Designing a minibinder against a hemerythrin-like domain

A methionine sits at the end of a helix on the target, a hemerythrin-like domain-containing protein from Eubacteriales, offering a flexible, greasy side chain for a partner to lean on. The partner here was a helical minibinder of 93 residues. Every structure and outcome below came from computation, and none was confirmed by experiment.

Target sequence: MSISNLQRQHTEIAKIIEEIQRMLDDKTVTDNSNQISLNIGTLAGKLQNHLLLEDKFLYPSLLNHRDQHIQTISKRFMEEMGNLKEVFTTYKNKYMIANNIRSNPQNFIKDSNAVFVAIQKRVVAEESELYPIV

Starting binder: MSAEELEEVVRALKRKARRLMRRLDKDSPDRKILRKQLKELEKGLKEVRRARDPAEEQPYQQMIKGEIEDFIEILEEVALALARRRRRRRRRR

That methionine is the target's Met96, and at the start it touched Pro59, Tyr60 and Met63 on the binder's third helix. Further along, the same helix paired acidic side chains with the target's Lys46 and Arg8. The binder's second helix lay against the target's Leu52, Lys56 and Phe57. Each candidate mutated the baseline, meaning the best binder so far, and was compared with it.

Isoleucine 33 to valine, in the second helix, left predicted binding about where it was. Ile33 had rested on the target's Lys56 and Phe57; valine kept both and also touched Leu53, though the binder's Asp70 lost its hydrogen bond to the target's Asn49. A smaller hydrophobic side chain seemed adequate, and the baseline stayed unchanged.

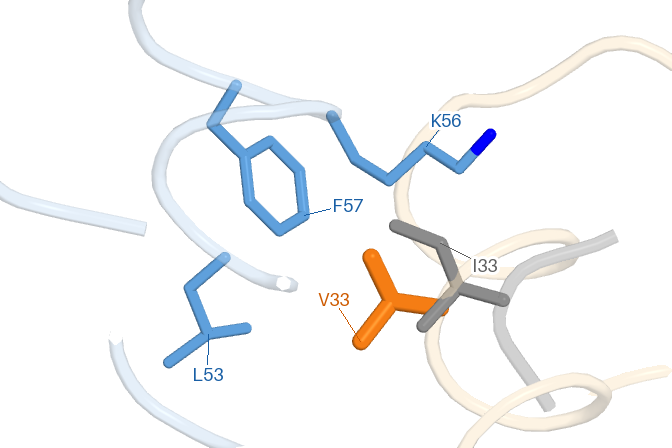
Isoleucine 33 to valine beside Leu53, Lys56 and Phe57, with the old side chain gray, the new one orange and the target's residues blue. In every panel, a dashed line is a polar contact in that particular model; the discussion ignores those that don't recur across predictions.

Introduced together, proline 59 to isoleucine and tyrosine 60 to asparagine gave a badly compromised predicted affinity. Pro59 had nestled against the target's Ser37, Leu38 and Met96, with Tyr60 also covering Met96. The candidate could not be placed reliably, so either the added bulk or the lost aromatic ring might have been responsible.

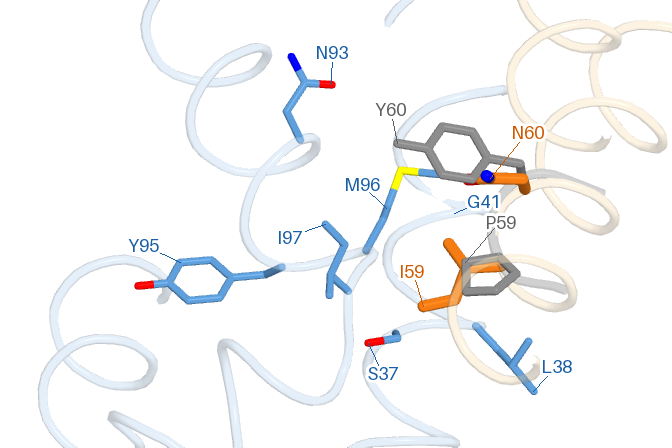
Proline 59 to isoleucine and tyrosine 60 to asparagine, laid onto the earlier pose near the target's Ser37, Leu38 and Met96.

When proline 59 to tyrosine and glutamate 77 to methionine entered the baseline, modelled binding declined sharply. No dependable complex emerged. Tyrosine may have crowded proline's niche, while methionine could not supply Glu77's hydrogen bonds to the target's Asn5 and the backbone of Met1.

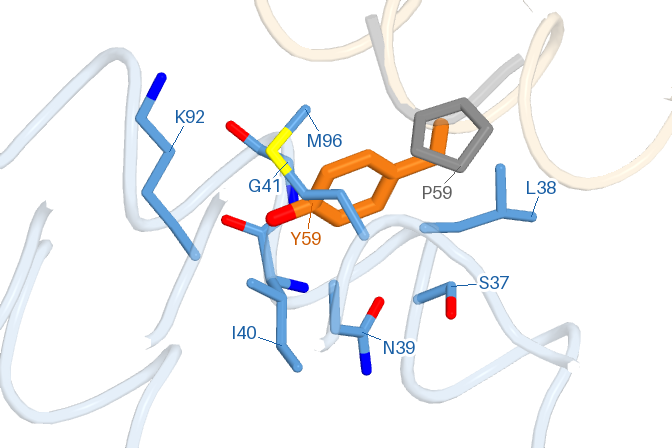
Proline 59 to tyrosine, laid onto the earlier pose near the target's Ser37, Leu38 and Met96.

With isoleucine 33 to asparagine, the binder was expected to grip far more loosely, and its position became uncertain. Since valine had been tolerated, the likely trouble was polarity: an amide is a poor partner for the target's Phe57 ring and the hydrocarbon stem of Lys56.

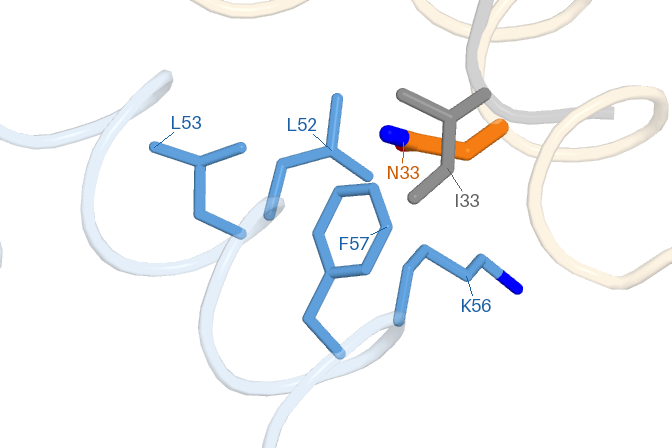
Isoleucine 33 to asparagine near the target's Leu53, Lys56 and Phe57.

Isoleucine 33 to arginine, paired with glutamine 62 to valine, was highly detrimental to predicted binding. There was no trustworthy arrangement to inspect. Arginine would bring positive charge toward the target's Lys56, but the mutation at Gln62, which had leaned on the target's Leu38, could also have contributed.

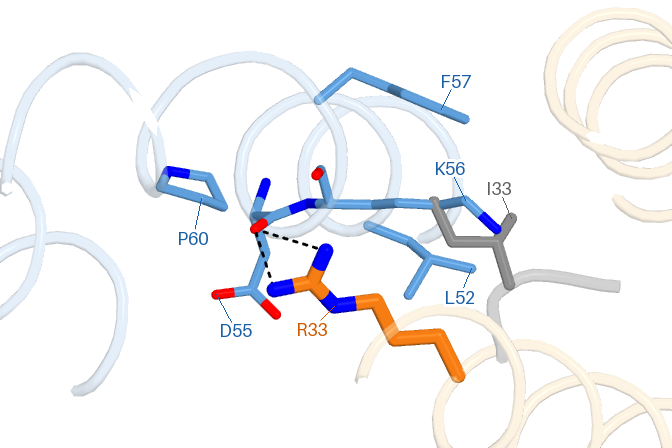
Isoleucine 33 to arginine near the target's Lys56 and Phe57.

Methionine 63 to arginine shifted modelled binding very unfavorably, leaving the docking unresolved. Met63 had stretched across the target's Gly41 and Ala44 to Met96. Arginine was perhaps too long for that shallow surface, or repelled by the target's nearby Lys92.

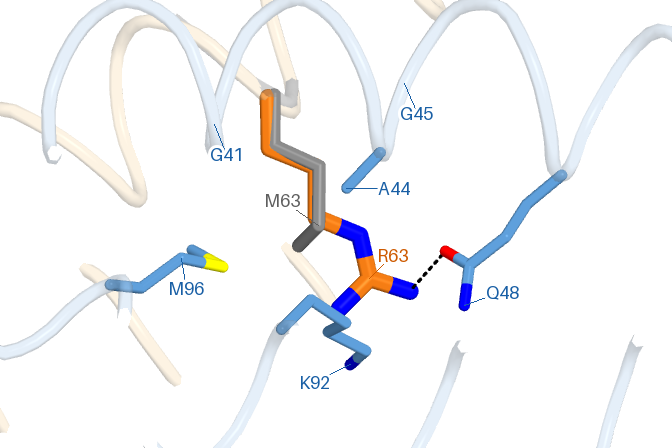
Methionine 63 to arginine near the target's Gly41, Ala44, Lys92 and Met96.

Glutamine 37 to lysine with glutamate 69 to isoleucine gave a much poorer computed affinity and no credible complex. Gln37 had hydrogen-bonded to the target's Asn49 and touched Leu52, while Glu69 had formed a salt bridge with the target's Lys46. Disturbing either polar pairing could explain the result. The starting binder remained the baseline.

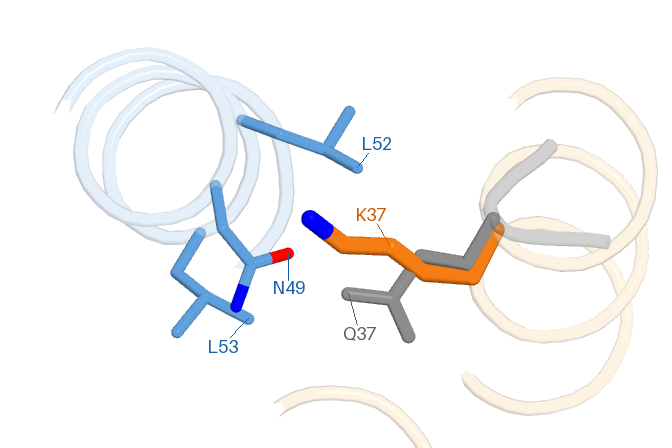
Glutamine 37 to lysine, laid onto the earlier pose beside the target's Asn49, Leu52 and Leu53.

When glutamine 58 to lysine and methionine 63 to leucine were introduced, predicted binding declined. Lys58 settled against the target's Leu38, which glutamine had only grazed. Leu63 retained methionine's neighbors and added a backbone hydrogen bond with the target's Gly41. These contacts did not explain the decline, and neither mutation was kept.

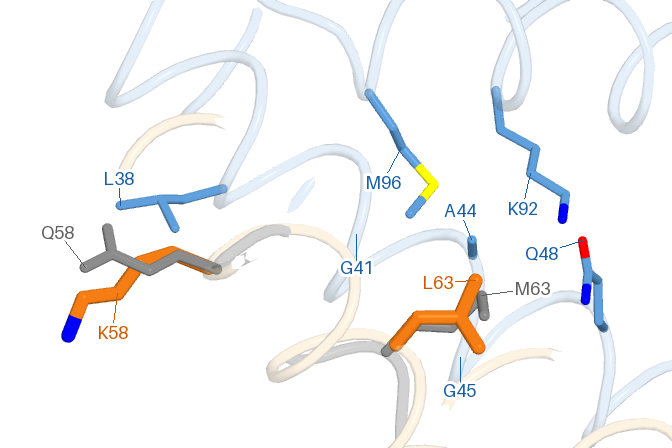
Glutamine 58 to lysine and methionine 63 to leucine with the target's Leu38, Gly41, Ala44 and Met96.

Once lysine 36 to alanine was made in the second helix, the binder was expected to hold on far more tightly. Lysine had touched the target's Leu52; alanine touched both Leu52 and Lys56. Removing a long, positive side chain near another lysine plausibly eased repulsion and let the helix sit snugly, and alanine also favors helices. This candidate became the baseline.

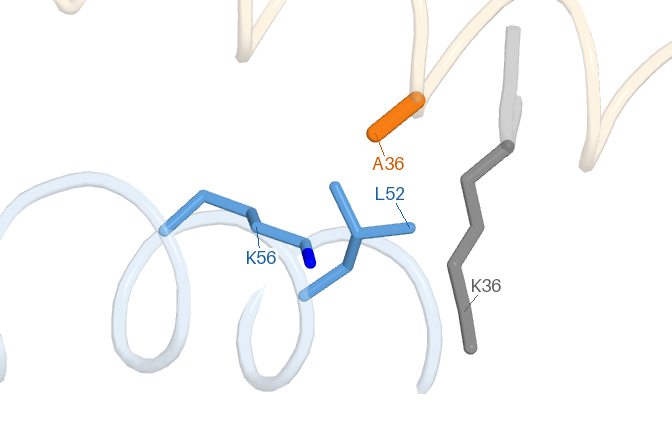
Lysine 36 to alanine beside the target's Leu52 and Lys56.

For modelled binding, proline 59 to leucine was strongly detrimental. Leucine held on to the target's Met96 but lost Ser37 and Leu38. Despite some new contacts elsewhere, the binder's Tyr60 and Ala36 both came off their partners, suggesting that the larger side chain had levered the binder out of position.

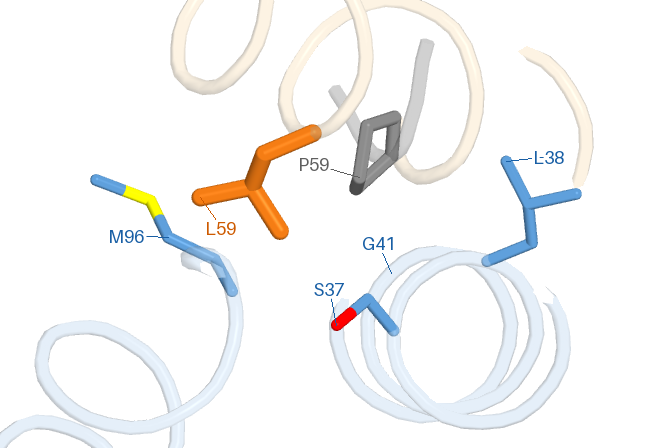
Proline 59 to leucine near the target's Ser37, Leu38 and Met96.

Proline 59 to valine shifted predicted binding unfavorably, though less severely. Valine preserved proline's contacts, but the binder's Met63 traded the target's Met96 for Lys92. Even this modest branched side chain may have fitted awkwardly, so proline stayed.

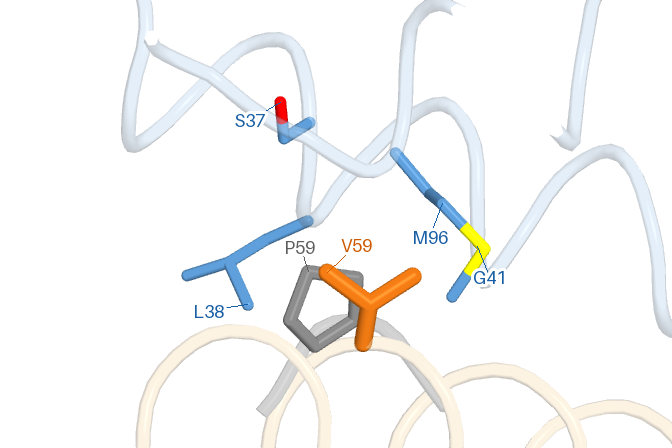
Proline 59 to valine against the target's Ser37, Leu38 and Met96.

Introduced into the binder, tyrosine 60 to phenylalanine gave an essentially conserved computed affinity. Either ring lay against the target's Met96, suggesting that the hydroxyl mattered little. The baseline kept its tyrosine.

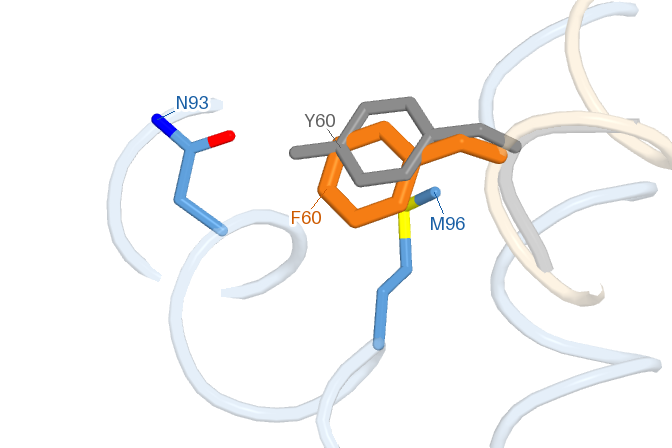
Tyrosine 60 to phenylalanine near the target's Asn93 and Met96.

When methionine 63 to glutamine was introduced, predicted binding improved. Glutamine covered the target's Gly41, Ala44 and Met96 as methionine had, and its amide added hydrogen bonds to the target's Gln48 and Lys92. A slim, uncharged side chain with a polar tip apparently suited both the flat surface and its polar rim. The mutation joined Ala36 in the baseline.

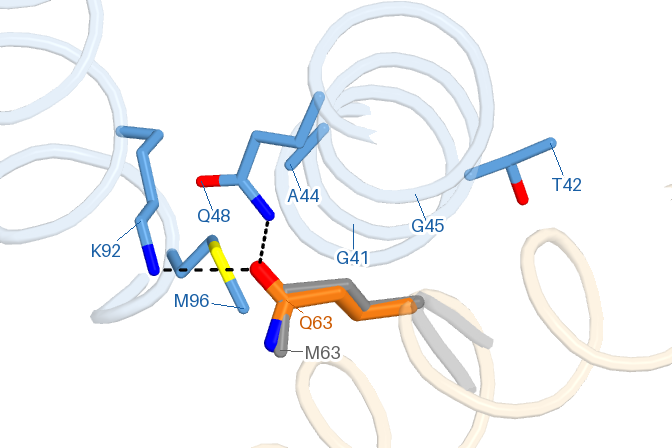
Methionine 63 to glutamine among the target's Gly41, Ala44, Gln48, Lys92 and Met96.

With glycine 66 to alanine and isoleucine 74 to glutamine, the binder was expected to grip more tightly. Gly66 had hardly reached the target's Lys46, whereas alanine's methyl group met Thr42, Gly45 and Lys46. Position 74 only brushed the target before and after, and several contacts shifted elsewhere. Filling a gap and steadying the third helix with alanine is an appealing explanation, but neither mutation was tested alone. Both were carried forward.

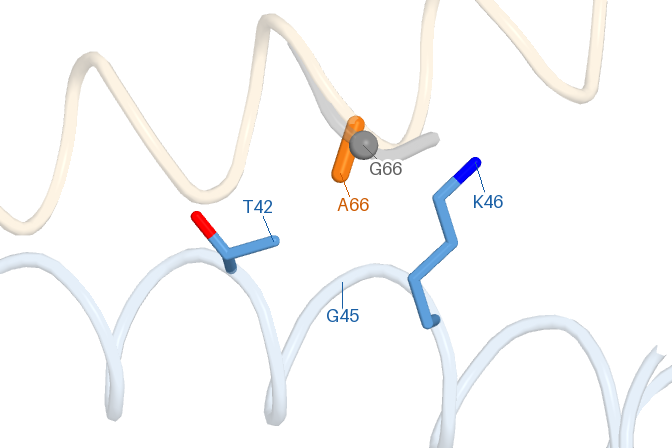
Glycine 66 to alanine against the target's Thr42, Gly45 and Lys46.

Proline 59 to alanine was roughly neutral for predicted binding. Alanine kept the contacts with the target's Ser37, Leu38 and Met96, and the binder's Tyr60 gained a hydrogen bond to the target's Asn93. Set beside leucine and valine, this suggested that compactness mattered more than proline's ring. The baseline was unchanged.

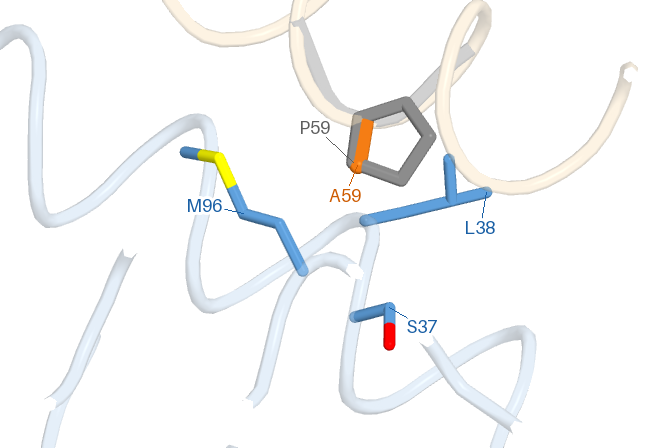
Proline 59 to alanine against the target's Ser37, Leu38 and Met96.

Alanine 55 to glutamine left modelled binding much as it was. Alanine had made no lasting contact, and glutamine merely skimmed the target's Asn34, as might be expected at the edge of an interface. It was not adopted.

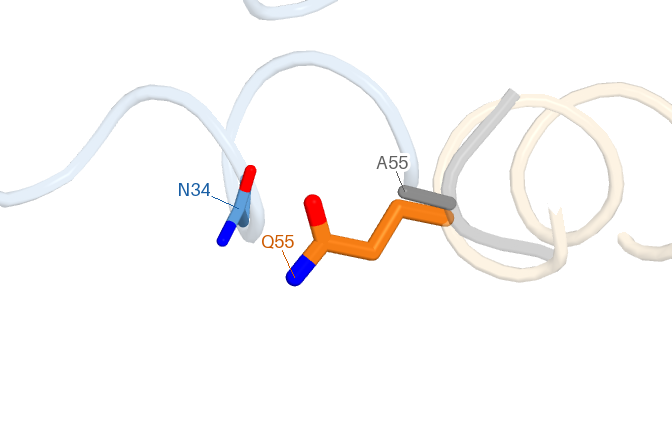
Alanine 55 to glutamine near the target's Asn34.

The best binder overall therefore combined lysine 36 to alanine, methionine 63 to glutamine, glycine 66 to alanine and isoleucine 74 to glutamine. Its interface was modelled with confidence, and its predicted binding was far better than at the start.

Final binder: MSAEELEEVVRALKRKARRLMRRLDKDSPDRKILRAQLKELEKGLKEVRRARDPAEEQPYQQQIKAEIEDFIEQLEEVALALARRRRRRRRRR

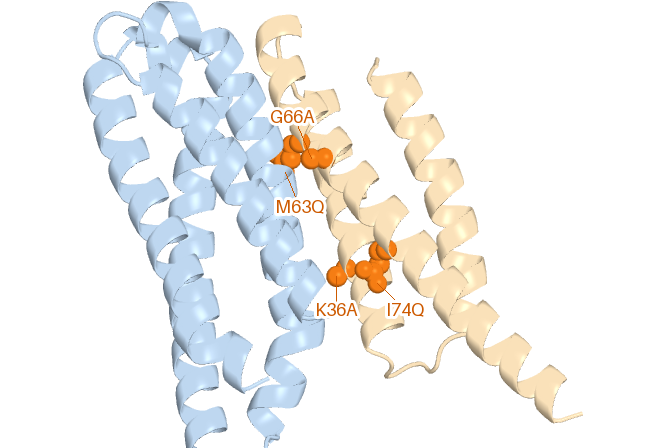
The whole final complex, with the target pale blue, the binder pale orange and the side chains that differ from the start as orange spheres.

For this target, the predictions favored compact side chains where the helices came close: alanine at binder position 36 against the target's Leu52, proline or alanine at 59 against Ser37, Leu38 and Met96, and probably alanine at 66 over Gly45. They favored isoleucine or valine at 33 and glutamine at 63, reaching the target's Gln48 and Lys92, and accepted either tyrosine or phenylalanine at 60.

The favored designs also kept a polar network whose members were never mutated singly: the binder's Gln37 and Asp70 with the target's Asn49, Glu69 and Asp70 with Lys46, Glu73 with Arg8, and Glu77 with Met1 and Asn5. The predictions argued against bulky or branched residues at 59, polar ones at 33, and long, positively charged ones at 36 and 63, where the target already presents lysines of its own.